The target surface covered by this binder was a largely hydrophobic stretch of helices and strands, bordered by charged side chains, on a PIN domain-containing protein from Bacillales. The binder was a 68-residue minibinder that laid three helices against it. All structures and effects on binding described here came from prediction, and none from an experiment.

Target sequence: MDEHSRLFAGYKHCDSILSNEEAVIDFIRQAHRDKRSLFFSVITECEVLSGIKSEFELHKVKLFTPRRCLNIDSRIAQKAGHLRRQQRTKGRKVKTPDALIIATALEYQLTLVSRDSDMNFVESELGIPLLNL

Starting binder sequence: MKEKKKKLREKAIEFMKEVFKENLKDKEDYEVAEVTFKLLKNPKPSSDGMFMILWLAVNYFNLKQEEQ

Here is the predicted structure of the unmutated complex.
């Protein structure tokens, strides 16, 4: 088994978790038990930070230091732009945060973990390993 | 709907208590645990926000174990 397989959190935007909440917790429990590498994007960091009420609380938490938080550079931005253009010609509207997340997964060769079934094209068309929760 | 979210939050807190019980060793670990519980008790977004809090907390302990 690849003990170093690297998981990458997708962009979440859906409230459907109520139907799968135990599966989500079980997934995280297993990832902890298996000591999986859990990566996330600066986009995810932005979303988490935007929900925090106090900078004081933020200052005390190493969770928000960039441990396995992946940056977005021009190379990733170019991949995301090309992806959005390509998908538009197929009639699929990929929002910029999603495109940047997908491009990051491509750049770092990560397994994308997502709760959005509309992300299935990522695996079939782009070859990105996908775990739907 | 509020009752389902409350039960999900309670399950997440119980899970994180299991993780912390096995992994709290130094002052930094306790600070991470404290903030994790604060965020879980008052997550601004939906269950997706809770998932990301769990993701980040577990990642902290998994990464720290790799460094030892």
């Amino acid at each position: 088994m690849d003990e170093h397989s690297r998981l990458f959190a997708g962009y979440k935007h859906c409230d459907s978790i109520l139907s799968n909440e135990e599966a989500v917790i079980d997934f995280i429990r297993q990832a902890h038990r298996d000591k999986r590498s859990l990566f996330f994007s600066v986009i995810t960091e932005c979303e988490v930070l935007s929900g925090i009420k106090s900078e004081f609380e933020l200052h005390k938490v190493k969770l928000f230091t960039p441990r396995r938080c992946l940056n977005i550079d021009s190379r990733i931005a170019q991949k995301a732009g090309h992806l959005r253009r390509q998908q538009r010609t197929k009639g699929r509207k990929v929002k910029t945060p999603d495109a940047l997340i997908i491009a990051t997964a491509l750049e770092y060769q990560l397994t994308l973990v997502s709760r959005d079934s509309d992300m299935n094209f990522v695996e079939s068309e782009l070859g990105i390993p996908l775990l739907n929760l | 709907m509020k009752e389902k979210k409350k039960k999900l939050r309670e399950k997440a807190i119980e899970f994180m208590k299991e993780v912390f019980k096995e992994n709290l060793k130094d002052k930094e670990d306790y600070e991470v645990a404290e903030v994790t519980f604060k965020l879980l008790k008052n997550p601004k977004p939906s269950s997706d926000g809770m998932f990301m809090i769990l993701w980040l907390a577990v990642n902290y302990f998994n990464l720290k174990q790799e460094e030892q």

Each design was made by editing the baseline, the best binder so far, and was compared with it. The edited residues were always the binder's.

The first design carried Val32→Phe, in the second helix, where valine had rested on target Leu63. Predicted affinity decreased. Phenylalanine reached target Val61 as well, but binder Asn59 lost a hydrogen bond to the backbone of target Arg67, suggesting that the bulky ring shifted the fit.

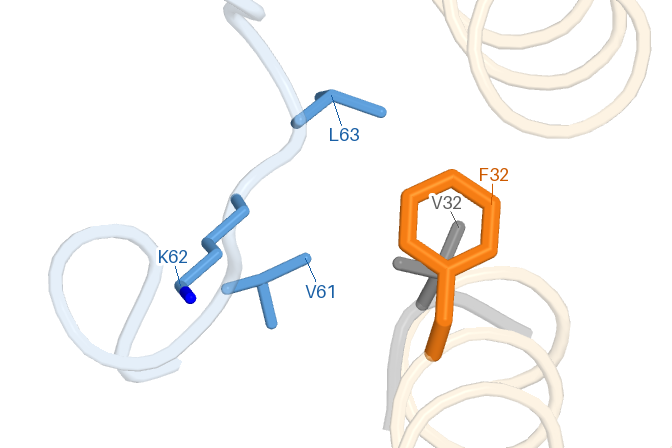
Val32→Phe beside target Val61, Lys62 and Leu63, with the old side chain gray, the new one orange and target residues blue. Only one of the repeated predictions is pictured each time, with dashes for its possible hydrogen bonds; the description keeps to bonds found in a majority of the models.

The second design combined Lys4→Arg, Val19→Ile and Asn23→Leu in the first helix with Leu56→Lys in the third. Lys4 had touched target Leu18, Val19 and more faintly Asn23 had met target His32, and Leu56 had packed against target Phe40, Val48 and Phe64. The calculation strongly disfavored it. No reliable bound arrangement emerged. A charge among three hydrophobic side chains was a plausible cause, though it was not tested alone.

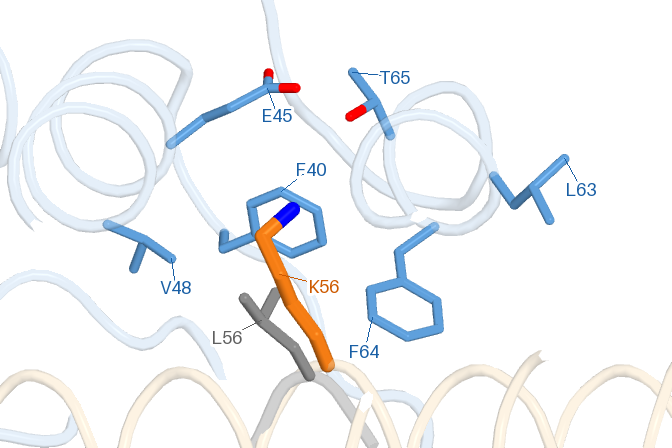
Leu56→Lys near target Phe40, Val48 and Phe64.

Glu66→Lys reversed a third-helix charge that had formed a salt bridge with target Arg68. Predicted binding was essentially unchanged, and the edit was not kept. Lysine hydrogen-bonded to target Ser37 and the backbone of target Lys35, perhaps trading one modest polar interaction for another.

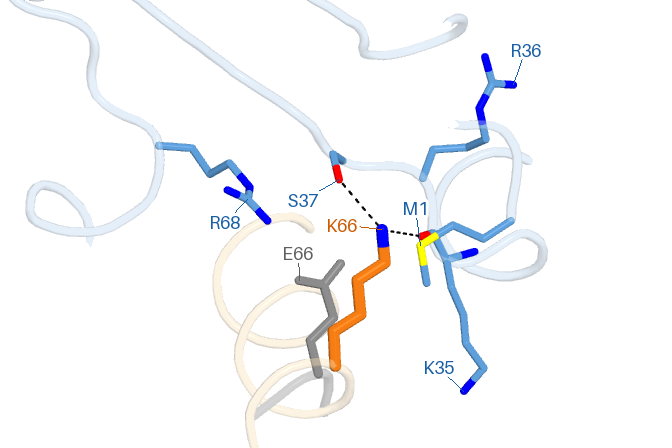
Glu66→Lys near target Lys35, Ser37 and Arg68.

Near the start of the third helix, Asp48→Pro replaced a residue that had lain against target Lys12 and paired with target Arg115. Predicted affinity fell sharply, and the binder could not be placed with confidence. Proline, rigid and lacking a backbone amide hydrogen, may have distorted this end of the helix.

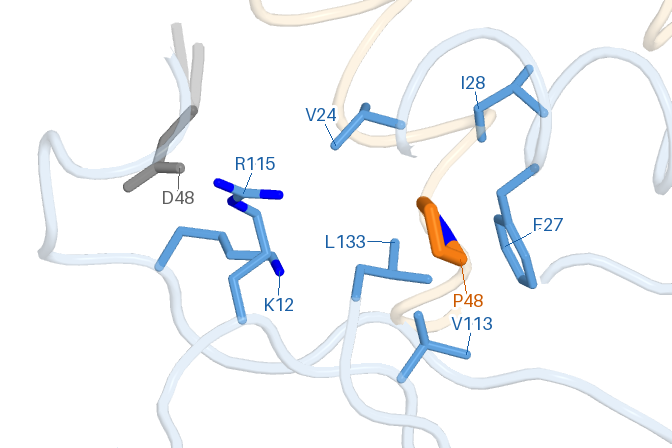
Asp48→Pro, overlaid on the baseline pose, near target Lys12 and Arg115.

Asp48→Met removed the same aspartate, alongside Glu14→Asp and Ala33→Lys at positions with no steady target contact. Predicted binding was greatly reduced. The complex was too uncertain to reveal why, and the interface edit could not be separated from possible effects of the others on the binder's fold.

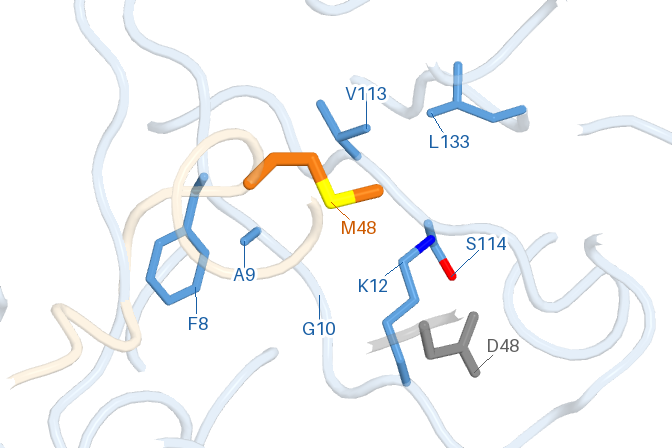
Asp48→Met, overlaid on the baseline pose, near target Ala9, Lys12 and Val113.

Tyr60→Leu altered a third-helix residue that had only grazed target Leu63 and Arg67. This design was disfavored by the calculation. Leucine packed against target Leu63 and Thr65, but binder Val32 and Leu39 lost contacts and Asp48 lost its salt bridge. The tyrosine may have helped hold the binder's helices in position.

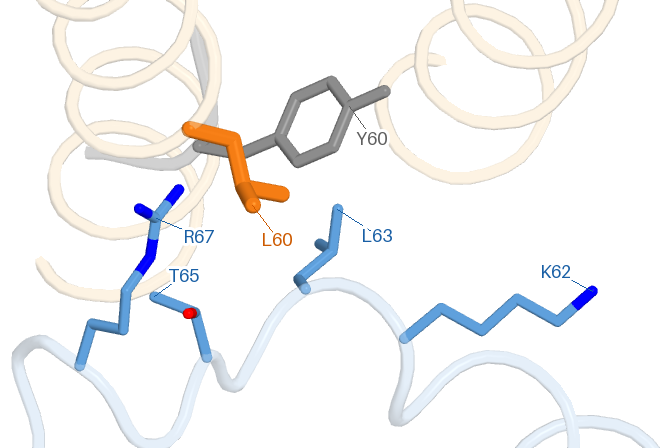
Tyr60→Leu near target Leu63, Thr65 and Arg67.

Leu56→Met revisited the side chain lodged against target Phe40, Val48 and Phe64. Predicted affinity increased, and this design became the baseline. Methionine kept the same three partners, while binder Leu63 gained contact with target Arg68. The contacts explained little, although a flexible, unbranched chain may have fitted the hydrophobic patch more comfortably.

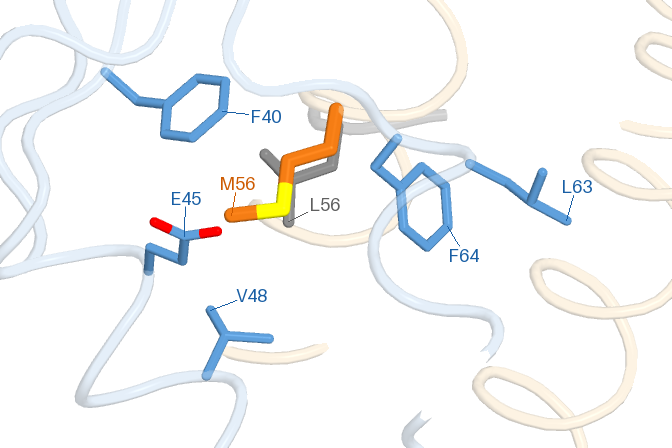
Leu56→Met among target Phe40, Val48 and Phe64.

Met1→Asn, Asp48→Phe and Asn59→Ala came next. Met1 had touched target Leu18. Asp48 had engaged target Lys12, Arg115 and the His13 backbone, while third-helix Asn59 had packed against target Leu38 and Arg68, hydrogen-bonding to the latter. The calculation favored the combination, and all three edits entered the baseline. Asn1 made no steady contact, Phe48 lay against target Lys12, and Ala59 kept the packing without the hydrogen bond. A ring covering the lysine's hydrocarbon stem may have helped. No single edit could be credited, but the salt bridge to Arg115 was evidently dispensable in this setting.

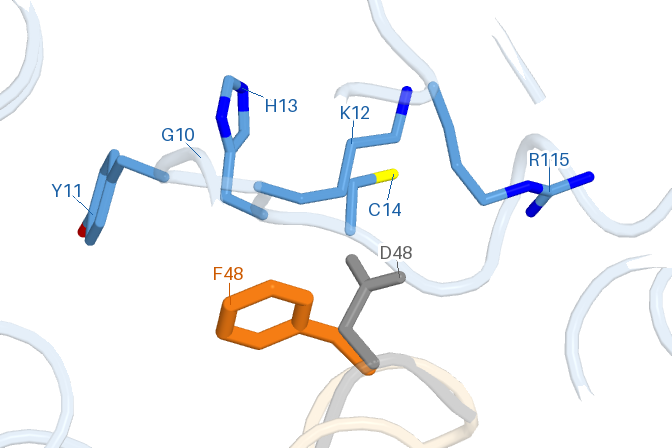
Asp48→Phe beside target Tyr11, Lys12, His13 and Arg115.

Another design joined Ala12→Lys, Ser46→Asp and Leu63→Tyr. First-helix Ala12 had brushed target Ile25, Ser46 lay in a loop without a steady partner, and third-helix Leu63 had leaned on target Arg67 and Arg68. Predicted binding was reduced. Lys12 packed against target Ile25, Asp46 reached target Cys14, and Tyr63 retained both arginines, so the contacts offered no clear explanation.

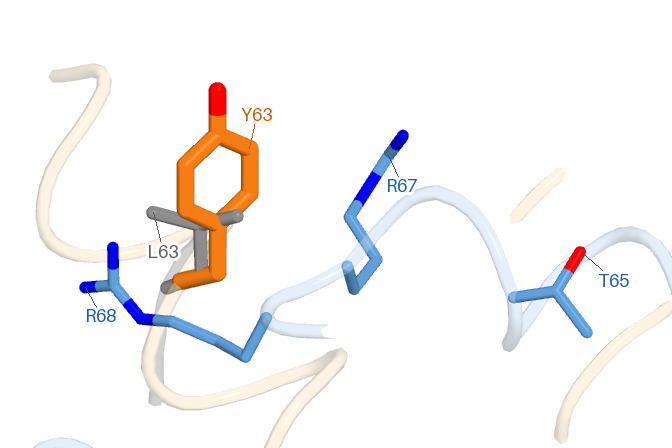
Leu63→Tyr near target Thr65, Arg67 and Arg68.

Lys38→Ser, Leu54→Asn and Ala59→His changed residues that had met, respectively, target Glu57, target Ile25 and Ile28, and target Leu38 and Arg68. Predicted affinity decreased steeply, leaving no dependable model of the complex. Polar asparagine probably suited the two isoleucines poorly, and histidine may have crowded position 59, but neither effect was isolated.

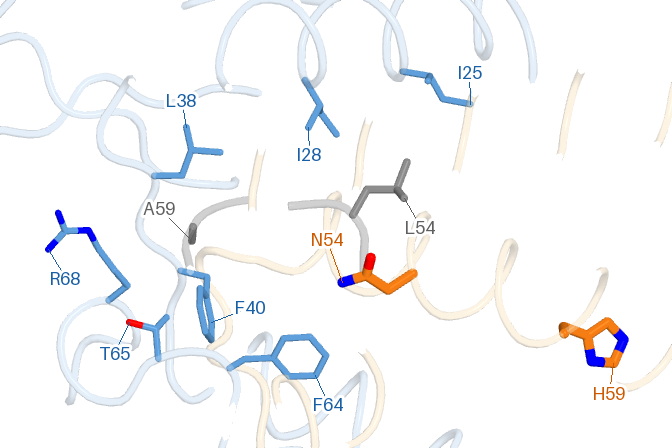
Ala59→His and Leu54→Asn, overlaid on the baseline pose, near target Ile25, Ile28, Leu38 and Arg68.

Val19→Leu, Pro45→Ile, Asn62→Gln and Leu63→Val were made together. Val19 had touched target His32, loop residue Pro45 had no steady partner, and Leu63 had met target Arg67 and Arg68. Third-helix Asn62 had hydrogen-bonded to target His32 and the backbone of target Ala31 and Arg36. Predicted binding improved, and all four edits were carried into the baseline. Leu19 and Val63 kept their predecessors' partners, and Ile45 still had none. Gln62 bonded to target Arg68 and the backbone of target Arg36 and Leu38, and packed against target Ser37. Its longer reach to this strand may have contributed, though the gain belonged to the set.

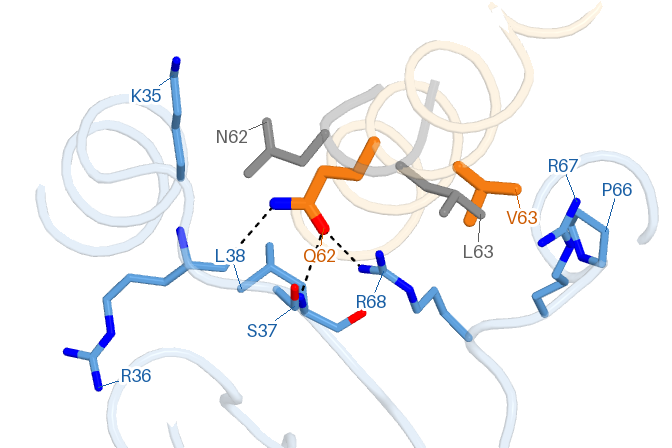
Asn62→Gln and Leu63→Val near target Arg36, Ser37, Leu38, Arg67 and Arg68.

Met50→Phe changed a third-helix side chain that had scarcely reached target Ile25. The result was a decrease in predicted affinity. Phenylalanine packed against that isoleucine, but binder Phe51 lost contact with it and with target Glu21. The new ring seemed to displace a neighbor that already served the site.

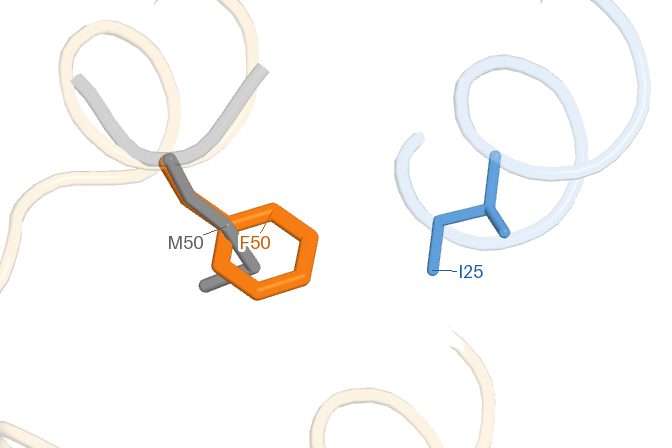
Met50→Phe beside target Ile25.

Lys11→Trp, Val35→Ile and Phe48→Leu spanned all three helices. Lys11 had packed against target Glu22 and Ile25 and paired with target Asp26. Val35 had met target Glu57, Lys60 and Phe64, while Phe48 had covered target Tyr11, Lys12, His13 and Glu47. The design was heavily disfavored by the calculation and yielded no trustworthy pose. Losing the charge pair or the broad aromatic face could have been responsible, as could crowding at position 35.

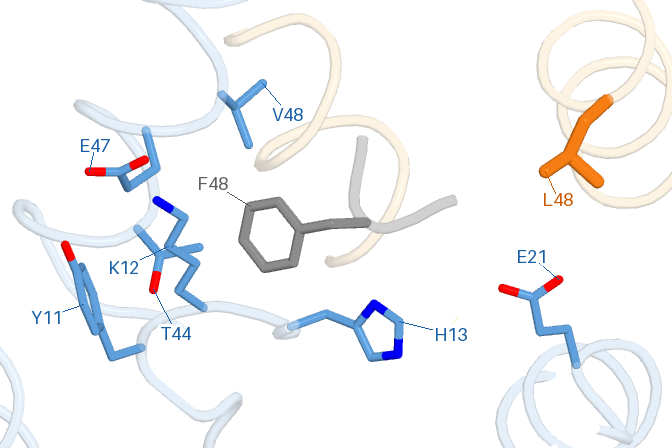
Phe48→Leu, overlaid on the baseline pose, near target Tyr11, Lys12, His13 and Glu47.

Phe51→Asn, Leu54→Phe and Trp55→Phe reworked the middle of the third helix. Phe51 had contacted target Glu21, Val24 and Ile25, and Leu54 target Ile25 and Ile28. Trp55 had nestled among target Leu7, Phe8, Ala9, Ile28, Leu38, Phe39, Phe40 and Val113, hydrogen-bonding to the Phe39 backbone. Predicted binding suffered a large reduction. Asn51 retained only target Val24, and although Phe54 added target Arg29, Phe55 lost target Leu7, Phe8 and Val113. Lacking the indole nitrogen, it also lost the hydrogen bond. Together the edits probably left the central pocket underfilled.

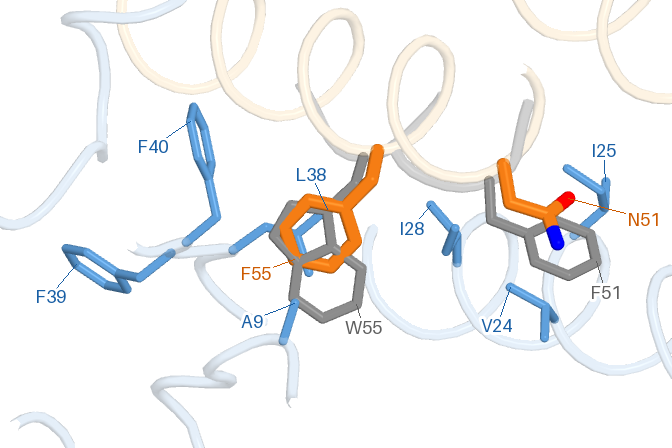
Trp55→Phe and Phe51→Asn near target Ala9, Val24, Ile28, Leu38 and Phe39.

Glu28→Leu, in the second helix, accompanied Ser47→Gly, Met52→Gly and Gln62→Ala in the third. Glu28 had skimmed target Leu63, Ser47 had hydrogen-bonded to target Glu21, Met52 had packed against target Ala9, Thr44 and Val48, and Gln62 had bonded to target Arg36, Leu38 and Arg68. Predicted affinity dropped substantially. Leu28 settled against target Leu63, but the three shortened residues kept only glancing contacts. Lost packing and hydrogen bonds likely combined with glycine's tendency to loosen a helix.

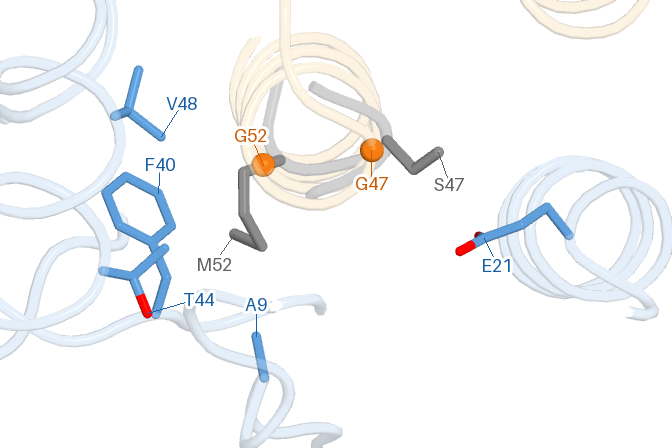
Met52→Gly and Ser47→Gly near target Ala9, Glu21, Thr44 and Val48.

Leu8→Val, Glu28→Arg, Val32→Leu and Phe51→Tyr formed a further design. First-helix Leu8 had touched target Glu21, Glu22 and Ile25, and Phe51 target Glu21, Val24 and Ile25. Val32 had met target Leu63 and Phe64, with Glu28 just reaching the former. The calculation disfavored these edits. Val8 kept its partners, Arg28 and Leu32 met only target Phe64, and Tyr51 lay against target Val24 and Arg115. The added hydroxyl may have drawn the ring away from target Ile25, though the other edits clouded that reading.

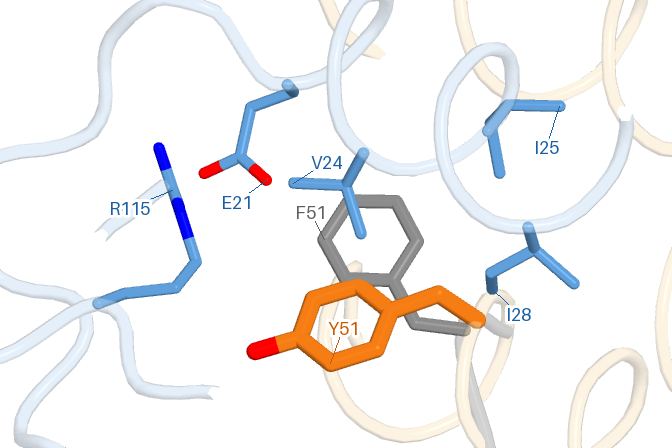
Phe51→Tyr near target Glu21, Val24, Ile25 and Arg115.

The best design overall carried Met1→Asn, Val19→Leu, Pro45→Ile, Asp48→Phe, Leu56→Met, Asn59→Ala, Asn62→Gln and Leu63→Val. Its modelled interface was confident, and its predicted binding was far better than that of the starting binder.

Final binder sequence: NKEKKKKLREKAIEFMKELFKENLKDKEDYEVAEVTFKLLKNPKISSFGMFMILWMAVAYFQVKQEEQ

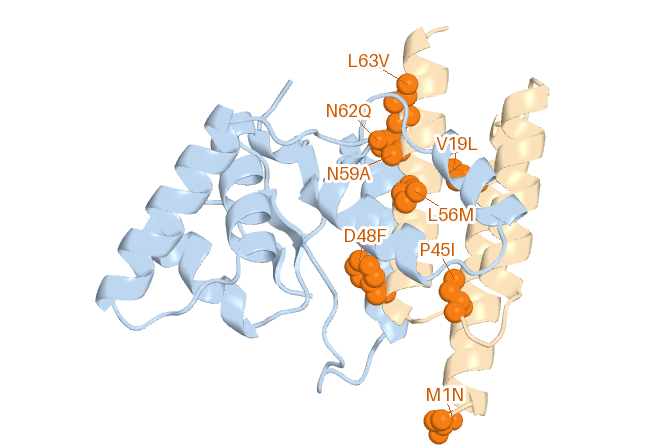
The final complex, with the target pale blue, the binder pale orange and side chains that differ from the start as orange spheres.

The predictions favored a binder whose third helix carried the interface. At its center, Trp55 filled the pocket over the target's strands and bonded to their backbone, flanked by hydrophobic Phe51, Met52 and Leu54. Methionine was preferred at 56, against target Phe40 and Phe64, and was the only gain traced to a single edit. An aromatic ring at 48, a small residue at 59 and a long hydrogen-bonding side chain at 62 were favored within combinations. The other helices supplied compact packing through Val32 and Val35, and salt bridges from Lys11 to target Asp26 and from Glu18 to target Arg29 and Arg33.

The calculations argued against proline at 48, phenylalanine at 32 or 50, and leucine in place of Tyr60. Less directly, they argued against charged, polar or much smaller residues along the hydrophobic face of the third helix. A new contact was of little predicted value when it came at the expense of packing already in place.